Fitting a minibinder to a charged site on a CdiI domain protein

A protein surface that mixes charged side chains, polar amides and exposed backbone is already well served by water. A binder has to replace that water with partners of suitable charge, shape and reach. That was the problem posed by this site on a CdiI immunity protein domain-containing protein from Curtobacterium.

The target sequence, possibly one domain of the protein: MEKFAAGVPSFANLMGGAFNQDWRDEWDTAAEVVTSVLGERTDQLRNLLKDLRRIVRVRSDDDIDSLLFSLGSGFSPETDWGMSPKGWVQDLEVRLERELVARGDA

The starting minibinder, 91 residues long: MSEQARRYAERLLELIRRFYEDGDESAVEEFARFLEGLSPDEFDVFSDVFLNIMASLGIEAPEEDLRAVLSRFRKAYFEAKARHAARRRAA

Co-folded model of the target and the binder:
Amino acid sequence: MEKFAAGVPSFANLMGGAFNQDWRDEWDTAAEVVTSVLGERTDQLRNLLKDLRRIVRVRSDDDIDSLLFSLGSGFSPETDWGMSPKGWVQDLEVRLERELVARGDA
Amino acid sequence: MSEQARRYAERLLELIRRFYEDGDESAVEEFARFLEGLSPDEFDVFSDVFLNIMASLGIEAPEEDLRAVLSRFRKAYFEAKARHAARRRAA
């Protein structure tokens, strides 16, 4: 598990940090967490996007669920977002891409 | 790890210990004041330290009382992050 976390360090920080096992006591909604992420520096968004692309490329839904658990996350894509694990990672990828494009046009 | 990052990590762990071991809730208020006093560059360094420590502690599956303490520090951190982000937009 640690070697997978080392391969996706920005994702690990998101899932074990903002989306930690007690995240529902700290945030009103999962959308609020994602909004906080989208407000980060451009280099942070790029680093996270790189990690998400790696995950989408190499992991199945079951592997992504296992990854979330191993990173200490309490977030469930199906329960909390209504998407498959891979679908949620892809949705976040799209949101980051959109934000980066908007910043590049500014 | 840079010397500054090491000092930030030591400071954070000491404040967590004070709250967790001594029941000293003022450690969180002190943490919030510390975050407020950071320059943008200092906050960026601290942010990386903070998030790495929180993720590492989360993987260790801490007991309930420690989780409650860590939750208080995460809340203070994310509030400060929002204020720092607002300052950058206004500048």
């Amino acid at each position: 598990m640690e070697k997978f976390a080392a391969g996706v360090p920005s994702f690990a920080n998101l899932m074990g940090g903002a989306f930690n096992q007690d995240w529902r006591d700290e945030w009103d909604t999962a959308a609020e967490v994602v909004t906080s992420v989208l407000g980060e520096r451009t280099d942070q968004l790029r680093n996270l996007l790189k990690d998400l692309r790696r995950i989408v490329r190499v992991r199945s839904d079951d592997d992504i669920d296992s990854l979330l658990f191993s990173l200490g996350s309490g977030f469930s894509p199906e329960t909390d977002w209504g998407m498959s694990p891979k679908g949620w990672v892809q949705d976040l990828e799209v949101r980051l891409e959109r934000e980066l494009v908007a910043r590049g046009d500014a | 790890m840079s010397e500054q990052a090491r000092r930030y990590a030591e400071r954070l762990l000491e404040l967590i210990r004070r709250f967790y071991e001594d029941g000293d809730e003022s450690a969180v208020e002190e943490f919030a004041r510390f975050l407020e006093g950071l320059s943008p560059d200092e906050f960026d360094v601290f942010s990386d330290v903070f998030l790495n420590i929180m993720a590492s502690l989360g993987i260790e599956a801490p007991e309930e009382d420690l989780r409650a303490v860590l939750s208080r520090f995460r809340k203070a951190y994310f509030e400060a992050k929002a204020r720092h982000a607002a300052r950058r937009r206004a500048a």

Every structure and binding outcome here came from computation, and none from experiment. Each trial made substitutions in the template, meaning the best design so far. At the start, the binder met the target through its third helix, with contacts between positions 44 and 59, and its fourth, with contacts between 67 and 81.

Trial 1 changed binder Ala68 to Glu and Ser71 to Arg in the fourth helix. Ala68 had no lasting target contact, while Ser71 hydrogen-bonded to and rested against target Glu26. Predicted binding was probably weaker, and neither substitution was kept. Arg71 lay against target Asp22 and Glu26 and formed a salt bridge with Asp22, but Glu68 found no partner and binder Lys75 lost contact with Glu26. Adding a carboxylate near an acidic surface may have offset the new bridge.

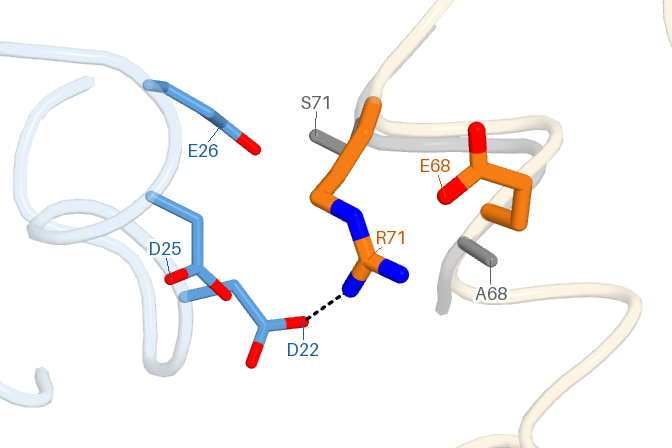
Binder Ser71 to Arg and Ala68 to Glu, with old side chains gray, new ones orange, and target Asp22, Asp25 and Glu26 blue. Throughout, dashed lines are the polar contacts of just the one model drawn; a bond that most other predictions lack is treated as absent in the text.

Trial 2 changed binder Phe78 to Arg, replacing a ring that sat against target Ala18 and Trp27. Predicted binding was stronger, and this became the template. Arg78 stayed against Trp27 and hydrogen-bonded to the backbone of target Glu26, probably because arginine offers both a flat surface and hydrogen-bond donors. Elsewhere, binder Asp48 gained a salt bridge with target Arg41, while some fourth-helix contacts lapsed.

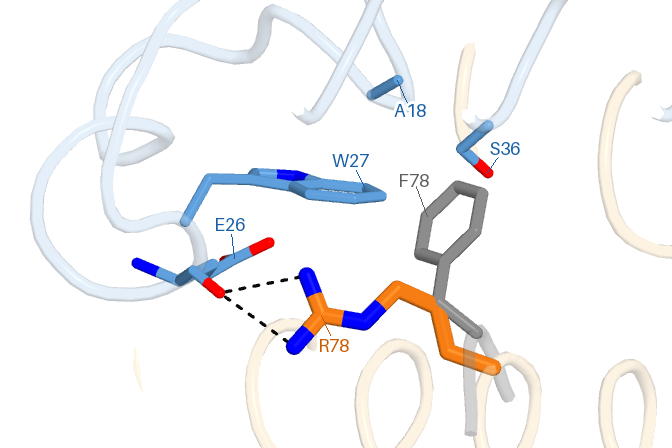
Binder Phe78 to Arg, with target Ala18, Glu26, Trp27 and Ser36.

Trial 3 paired binder Gly58 to Asn with Ser71 to Arg. Gly58 only grazed target Leu71 and Gly72, and Ser71 hydrogen-bonded to target Glu26. The pair strengthened predicted binding and was carried forward. Asn58 hydrogen-bonded to the backbone of target Gly16 and Gly72, and Arg71 again bridged to target Asp22. Either could have helped, since neither was tried alone.

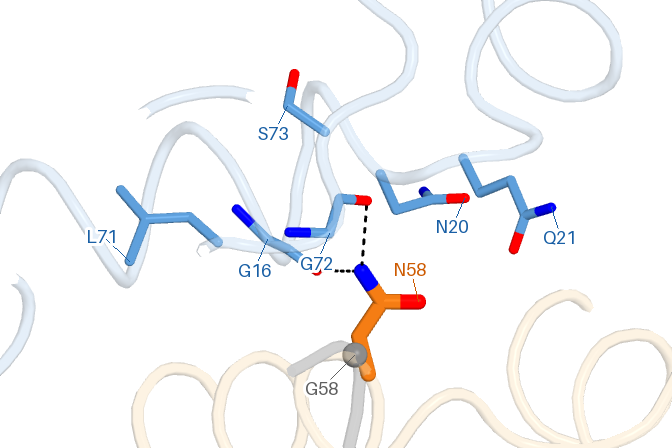
Binder Gly58 to Asn, near target Gly16, Gln21, Leu71 and Gly72.

Trial 4 changed binder Arg83 to Ala, at a fourth-helix position with no persistent target contact. Predicted binding came out stronger, so Ala83 joined the template. The alanine had no partner either, and the contacts do not explain the gain.

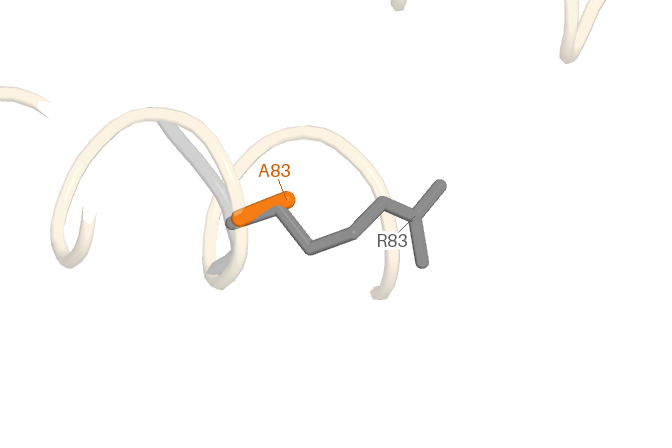
Binder Arg83 to Ala, with no target residue near enough to draw.

Trial 5 changed binder Ala85 to Arg, on the same helix and likewise without a regular partner. This time predicted binding was weaker, and Ala85 stayed. The arginine merely brushed target Gly39, while binder Lys81 lost a hydrogen bond to the backbone of target Ser36. That bond came and went among the designs, making it an uncertain explanation.

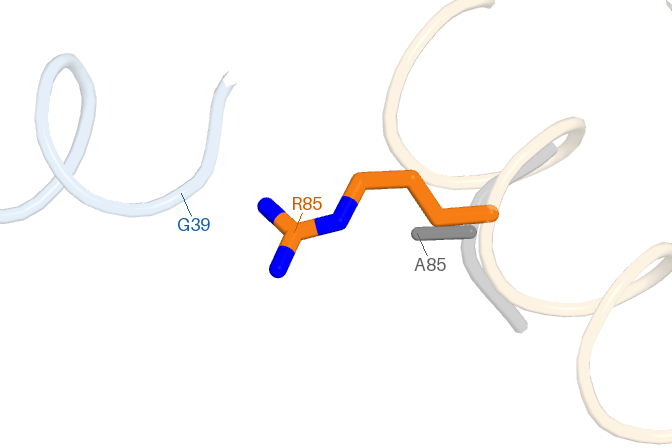
Binder Ala85 to Arg, beside target Gly39.

Trial 6 changed binder Arg71 to Gln and Arg78 to Asn. Arg71 bridged to target Asp22, and Arg78 engaged target Glu26 and Trp27. Predicted binding was far weaker, and the template stood. The variant could not be placed reliably on the target, so no new contacts could be read. Shorter, neutral amides presumably sacrificed both reach and attraction to the acidic patch.

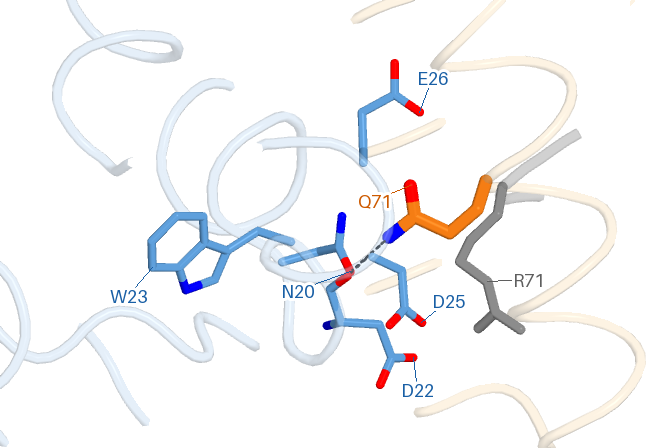
Binder Arg71 to Gln, with target Asn20, Asp22, Trp23, Asp25 and Glu26.

Trial 7 combined binder Ser47 to Thr, Asp48 to Asn and Arg71 to Gln. Ser47 lightly touched target Arg41, Asp48 formed a salt bridge with it despite lying near target Asp43, and Arg71 paired with target Asp22. The set was dropped after much weaker predicted binding. No dependable pose emerged, possibly because charge pairs were removed from both helices at once.

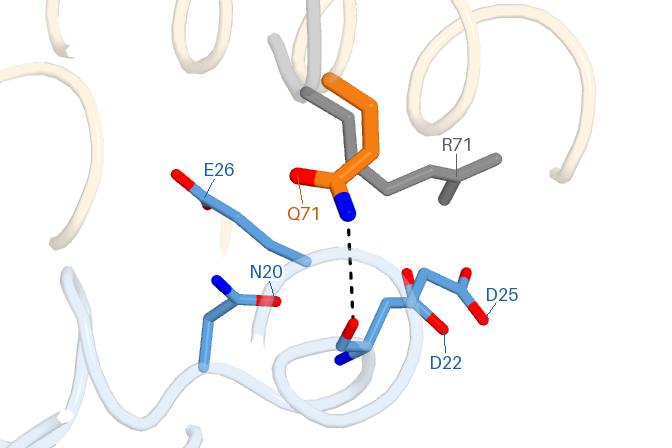
Binder Arg71 to Gln, with target Asn20, Asp22, Asp25 and Glu26.

Trial 8 changed binder Met54 to Ser and Arg78 to Ile. Met54 skimmed target Gly16, while Arg78 lay on target Trp27 and bonded to the Glu26 backbone. Predicted binding weakened sharply, and both were discarded. The binder's placement was uncertain. Isoleucine's side chain cannot donate a hydrogen bond, though losing methionine's bulk may also have mattered.

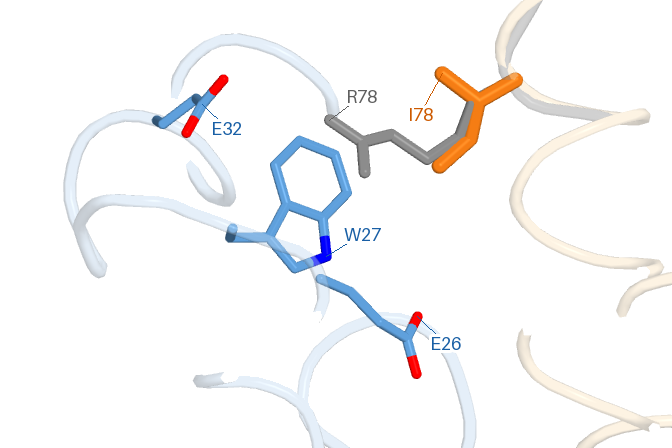
Binder Arg78 to Ile, overlaid on the template's pose, with target Glu26, Trp27 and Glu32.

Trial 9 changed binder Ser47 to Gly, Asn52 to Thr and Arg71 to Glu. The first two had marginal contacts with target Arg41 and Asn13, respectively, and Arg71 met target Asp22 and Glu26. Far weaker predicted binding left the template unchanged. There was no trustworthy complex to inspect, but glutamate would be expected to repel those carboxylates, and glycine and threonine can destabilize a helix.

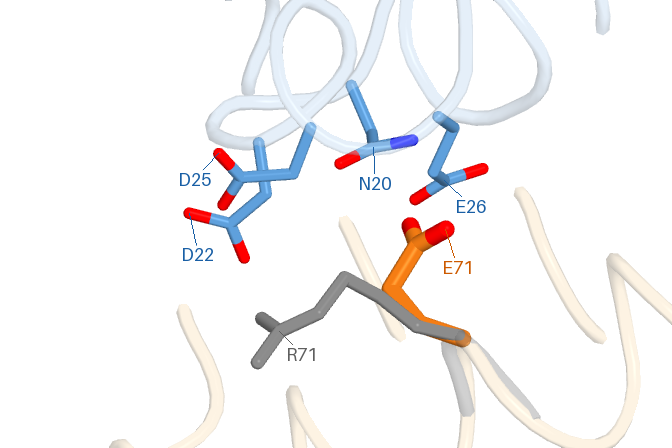
Binder Arg71 to Glu, overlaid on the template's pose, with target Asp22, Asp25 and Glu26.

Trial 10 changed binder Asp44 to His. The aspartate rested against target Arg41 and shared a backbone hydrogen bond with it. Predicted binding was much weaker, so Asp44 remained. His44 still touched and hydrogen-bonded to Arg41, which suggests that the negative charge mattered more than contact alone.

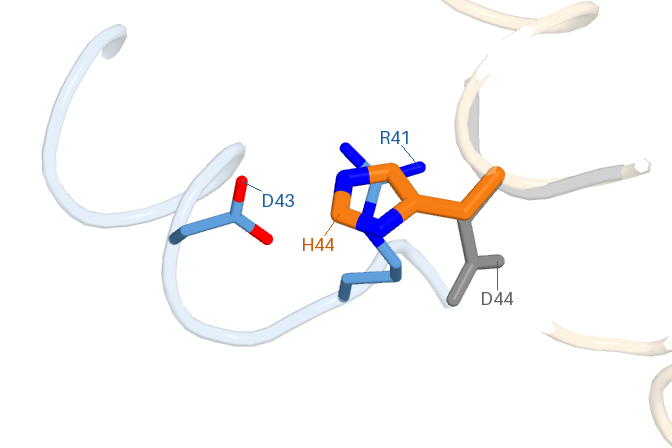
Binder Asp44 to His, with target Arg41 and Asp43.

Trial 11 changed binder Asp48 to Glu and Arg74 to Lys. Asp48 paired with target Arg41, while Arg74 hydrogen-bonded to target Asn20 and bridged to Glu26. Although both charges were preserved, predicted binding was far weaker and the pair was rejected. The complex had no well-defined arrangement. Side-chain length or arginine's spread of donors may matter at one or both positions.

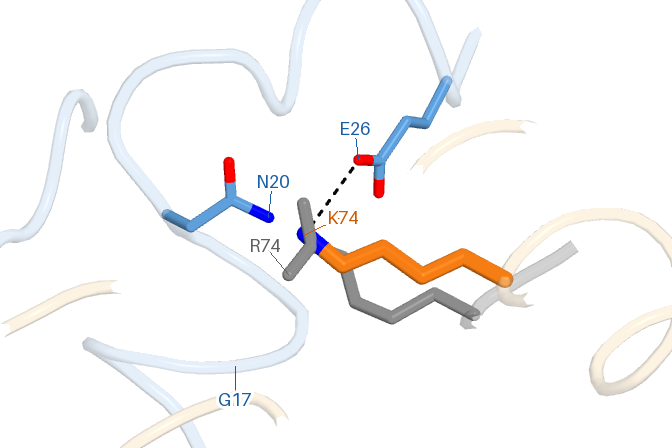
Binder Arg74 to Lys, with target Gly17, Asn20 and Glu26.

Trial 12 changed binder Asp48 to Ala and Arg71 to Leu, replacing salt-bridge partners of target Arg41 and Asp22, respectively. The variant, predicted to bind far more weakly, was set aside. It had no convincing pose, plausibly because nonpolar side chains cannot compensate charged groups for lost water.

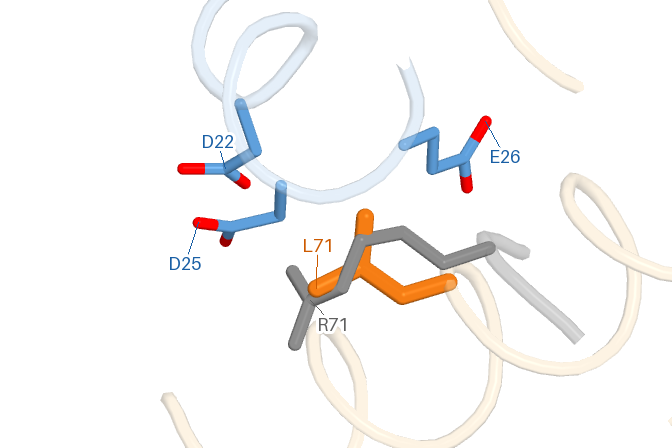
Binder Arg71 to Leu, with target Asp22, Asp25 and Glu26.

Trial 13 changed binder Asp48 to Ser, Arg67 to Tyr and Lys81 to Ala. The old residues bridged to target Arg41, Asp22 and Glu40, in that order. Predicted binding fell steeply, and none was retained. No reliable placement was found. Lost charge pairing was a likely cause, but it could not be assigned to one position.

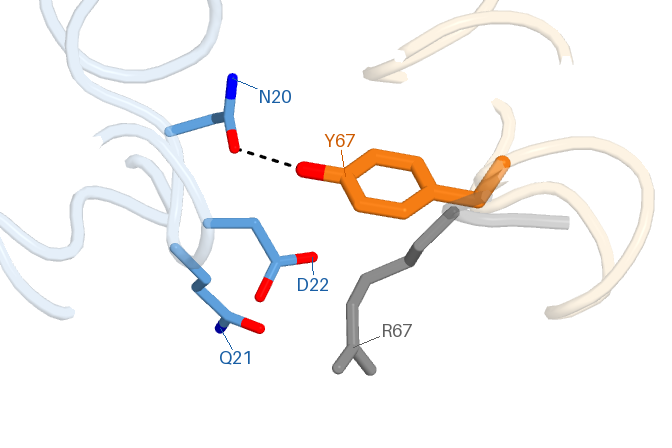
Binder Arg67 to Tyr, with target Asn20, Gln21 and Asp22.

Trial 14 changed binder Arg67 to Leu and Arg74 to His. Arg67 paired with target Asp22, and Arg74 held target Asn20 and Glu26. With predicted binding much weaker, the template was kept. The new contacts were unresolved, but neutral leucine and short, mostly uncharged histidine were probably poor partners for the carboxylates.

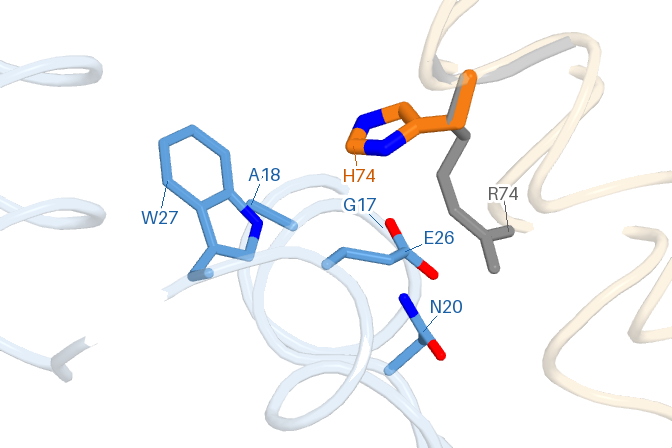
Binder Arg74 to His, overlaid on the template's pose, near target Asn20, Glu26 and Trp27.

Trial 15 changed binder Ser47 to Tyr and Arg78 to Leu. Ser47 just reached target Arg41, and Arg78 contacted target Glu26 and Trp27. Predicted binding was far weaker, and neither was adopted. The modelled pose was too doubtful to interpret. Leucine would forfeit the hydrogen bond to the target backbone, and tyrosine may have crowded its surroundings.

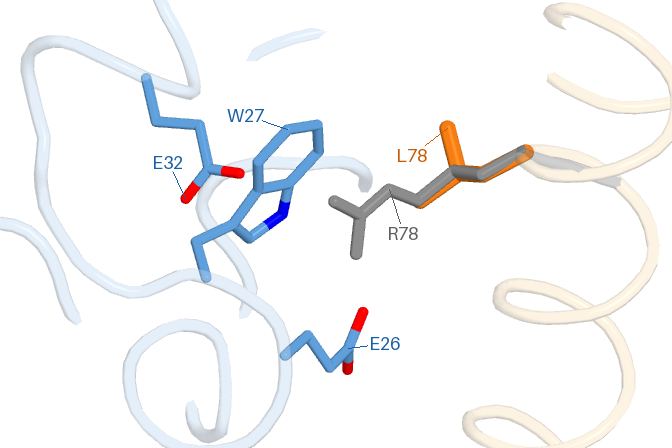
Binder Arg78 to Leu, overlaid on the template's pose, with target Glu26, Trp27 and Glu32.

Trial 16 changed binder Leu51 to Arg, Asn58 to Ala and Lys81 to Ala. Leu51 leaned on target Asn13, Asn58 hydrogen-bonded to target Gly16, Gln21 and Gly72, and Lys81 engaged target Ser36 and Glu40. Predicted binding grew stronger, and all three entered the template. Arg51 kept the Asn13 contact, bridged to Glu40 and hydrogen-bonded to target Gln44, despite the like charge of target Arg41 nearby. Ala58 still touched Gly16, Ala81 had no stable partner, and binder Arg67 settled against Gln21. Reaching Glu40 from the third helix may have outweighed the lost hydrogen bonds, though no substitution was isolated.

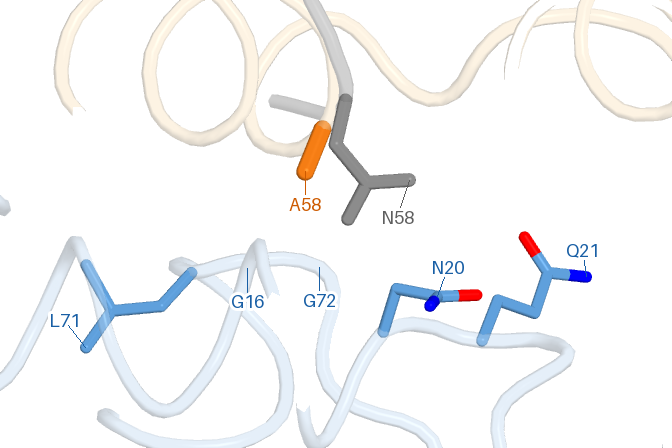
Binder Asn58 to Ala, near target Gly16, Gln21, Leu71 and Gly72.

Trial 17 changed binder Arg78 to Phe, restoring the starting residue where arginine met target Trp27 and the Glu26 backbone. Predicted binding became far weaker, and Arg78 stayed. No credible pose remained, suggesting that arginine's charge or hydrogen bond mattered. Because phenylalanine had fitted here at the start, its cost apparently depended on the intervening substitutions.

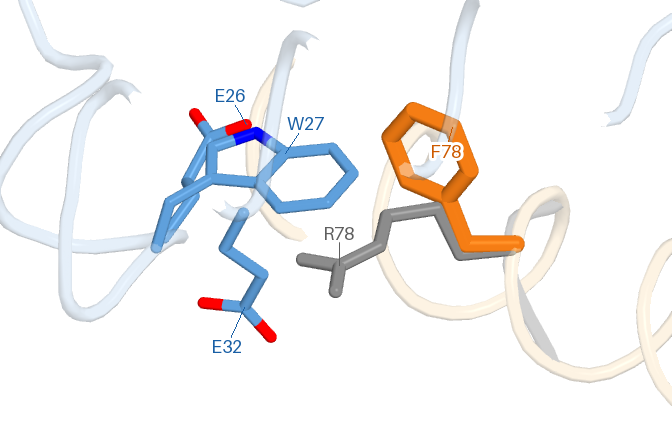
Binder Arg78 to Phe, overlaid on the template's pose, with target Glu26, Trp27 and Glu32.

The best design came from trial 16, with a confidently modelled interface and far stronger predicted binding than the start. It carried Leu51 to Arg, Gly58 to Ala, Ser71 to Arg, Phe78 to Arg, Lys81 to Ala and Arg83 to Ala.

Its sequence: MSEQARRYAERLLELIRRFYEDGDESAVEEFARFLEGLSPDEFDVFSDVFRNIMASLAIEAPEEDLRAVLRRFRKAYREAAAAHAARRRAA

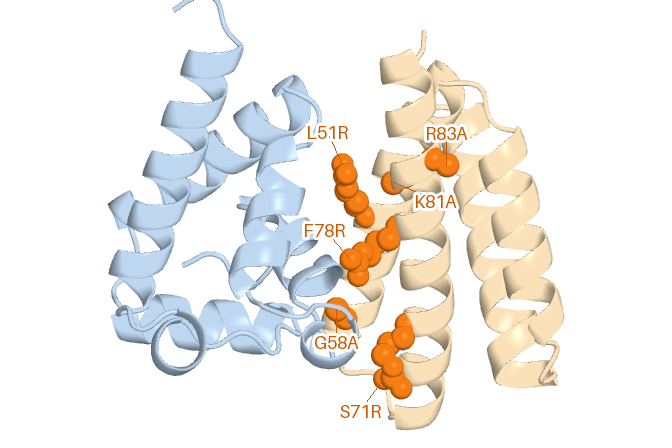
The final complex, with the target pale blue, the binder pale orange and side chains that differ from the start as orange spheres.

The predictions favored a row of arginines along the binder's fourth helix: Arg67 and Arg71 for target Asp22, Arg74 for target Asn20 and Glu26, and Arg78 for target Trp27 and the Glu26 backbone. On the third helix, they favored aspartates at 44 and 48 facing target Arg41, and Arg51 reaching target Glu40 and Gln44. Binder Asn52 and Ala55 met target Asn13, while nonpolar Ala58 and Ile59 covered target Gly16 and Leu71. Among these binder positions, only 44 and 78 were tested singly, so their preferences were the best supported. The substitutions to avoid, by these predictions, were those that neutralized the aspartates or traded the fourth-helix interface arginines for shorter, nonpolar or acidic side chains, and even preserving charge at 48 and 74 was not enough when both changed shape.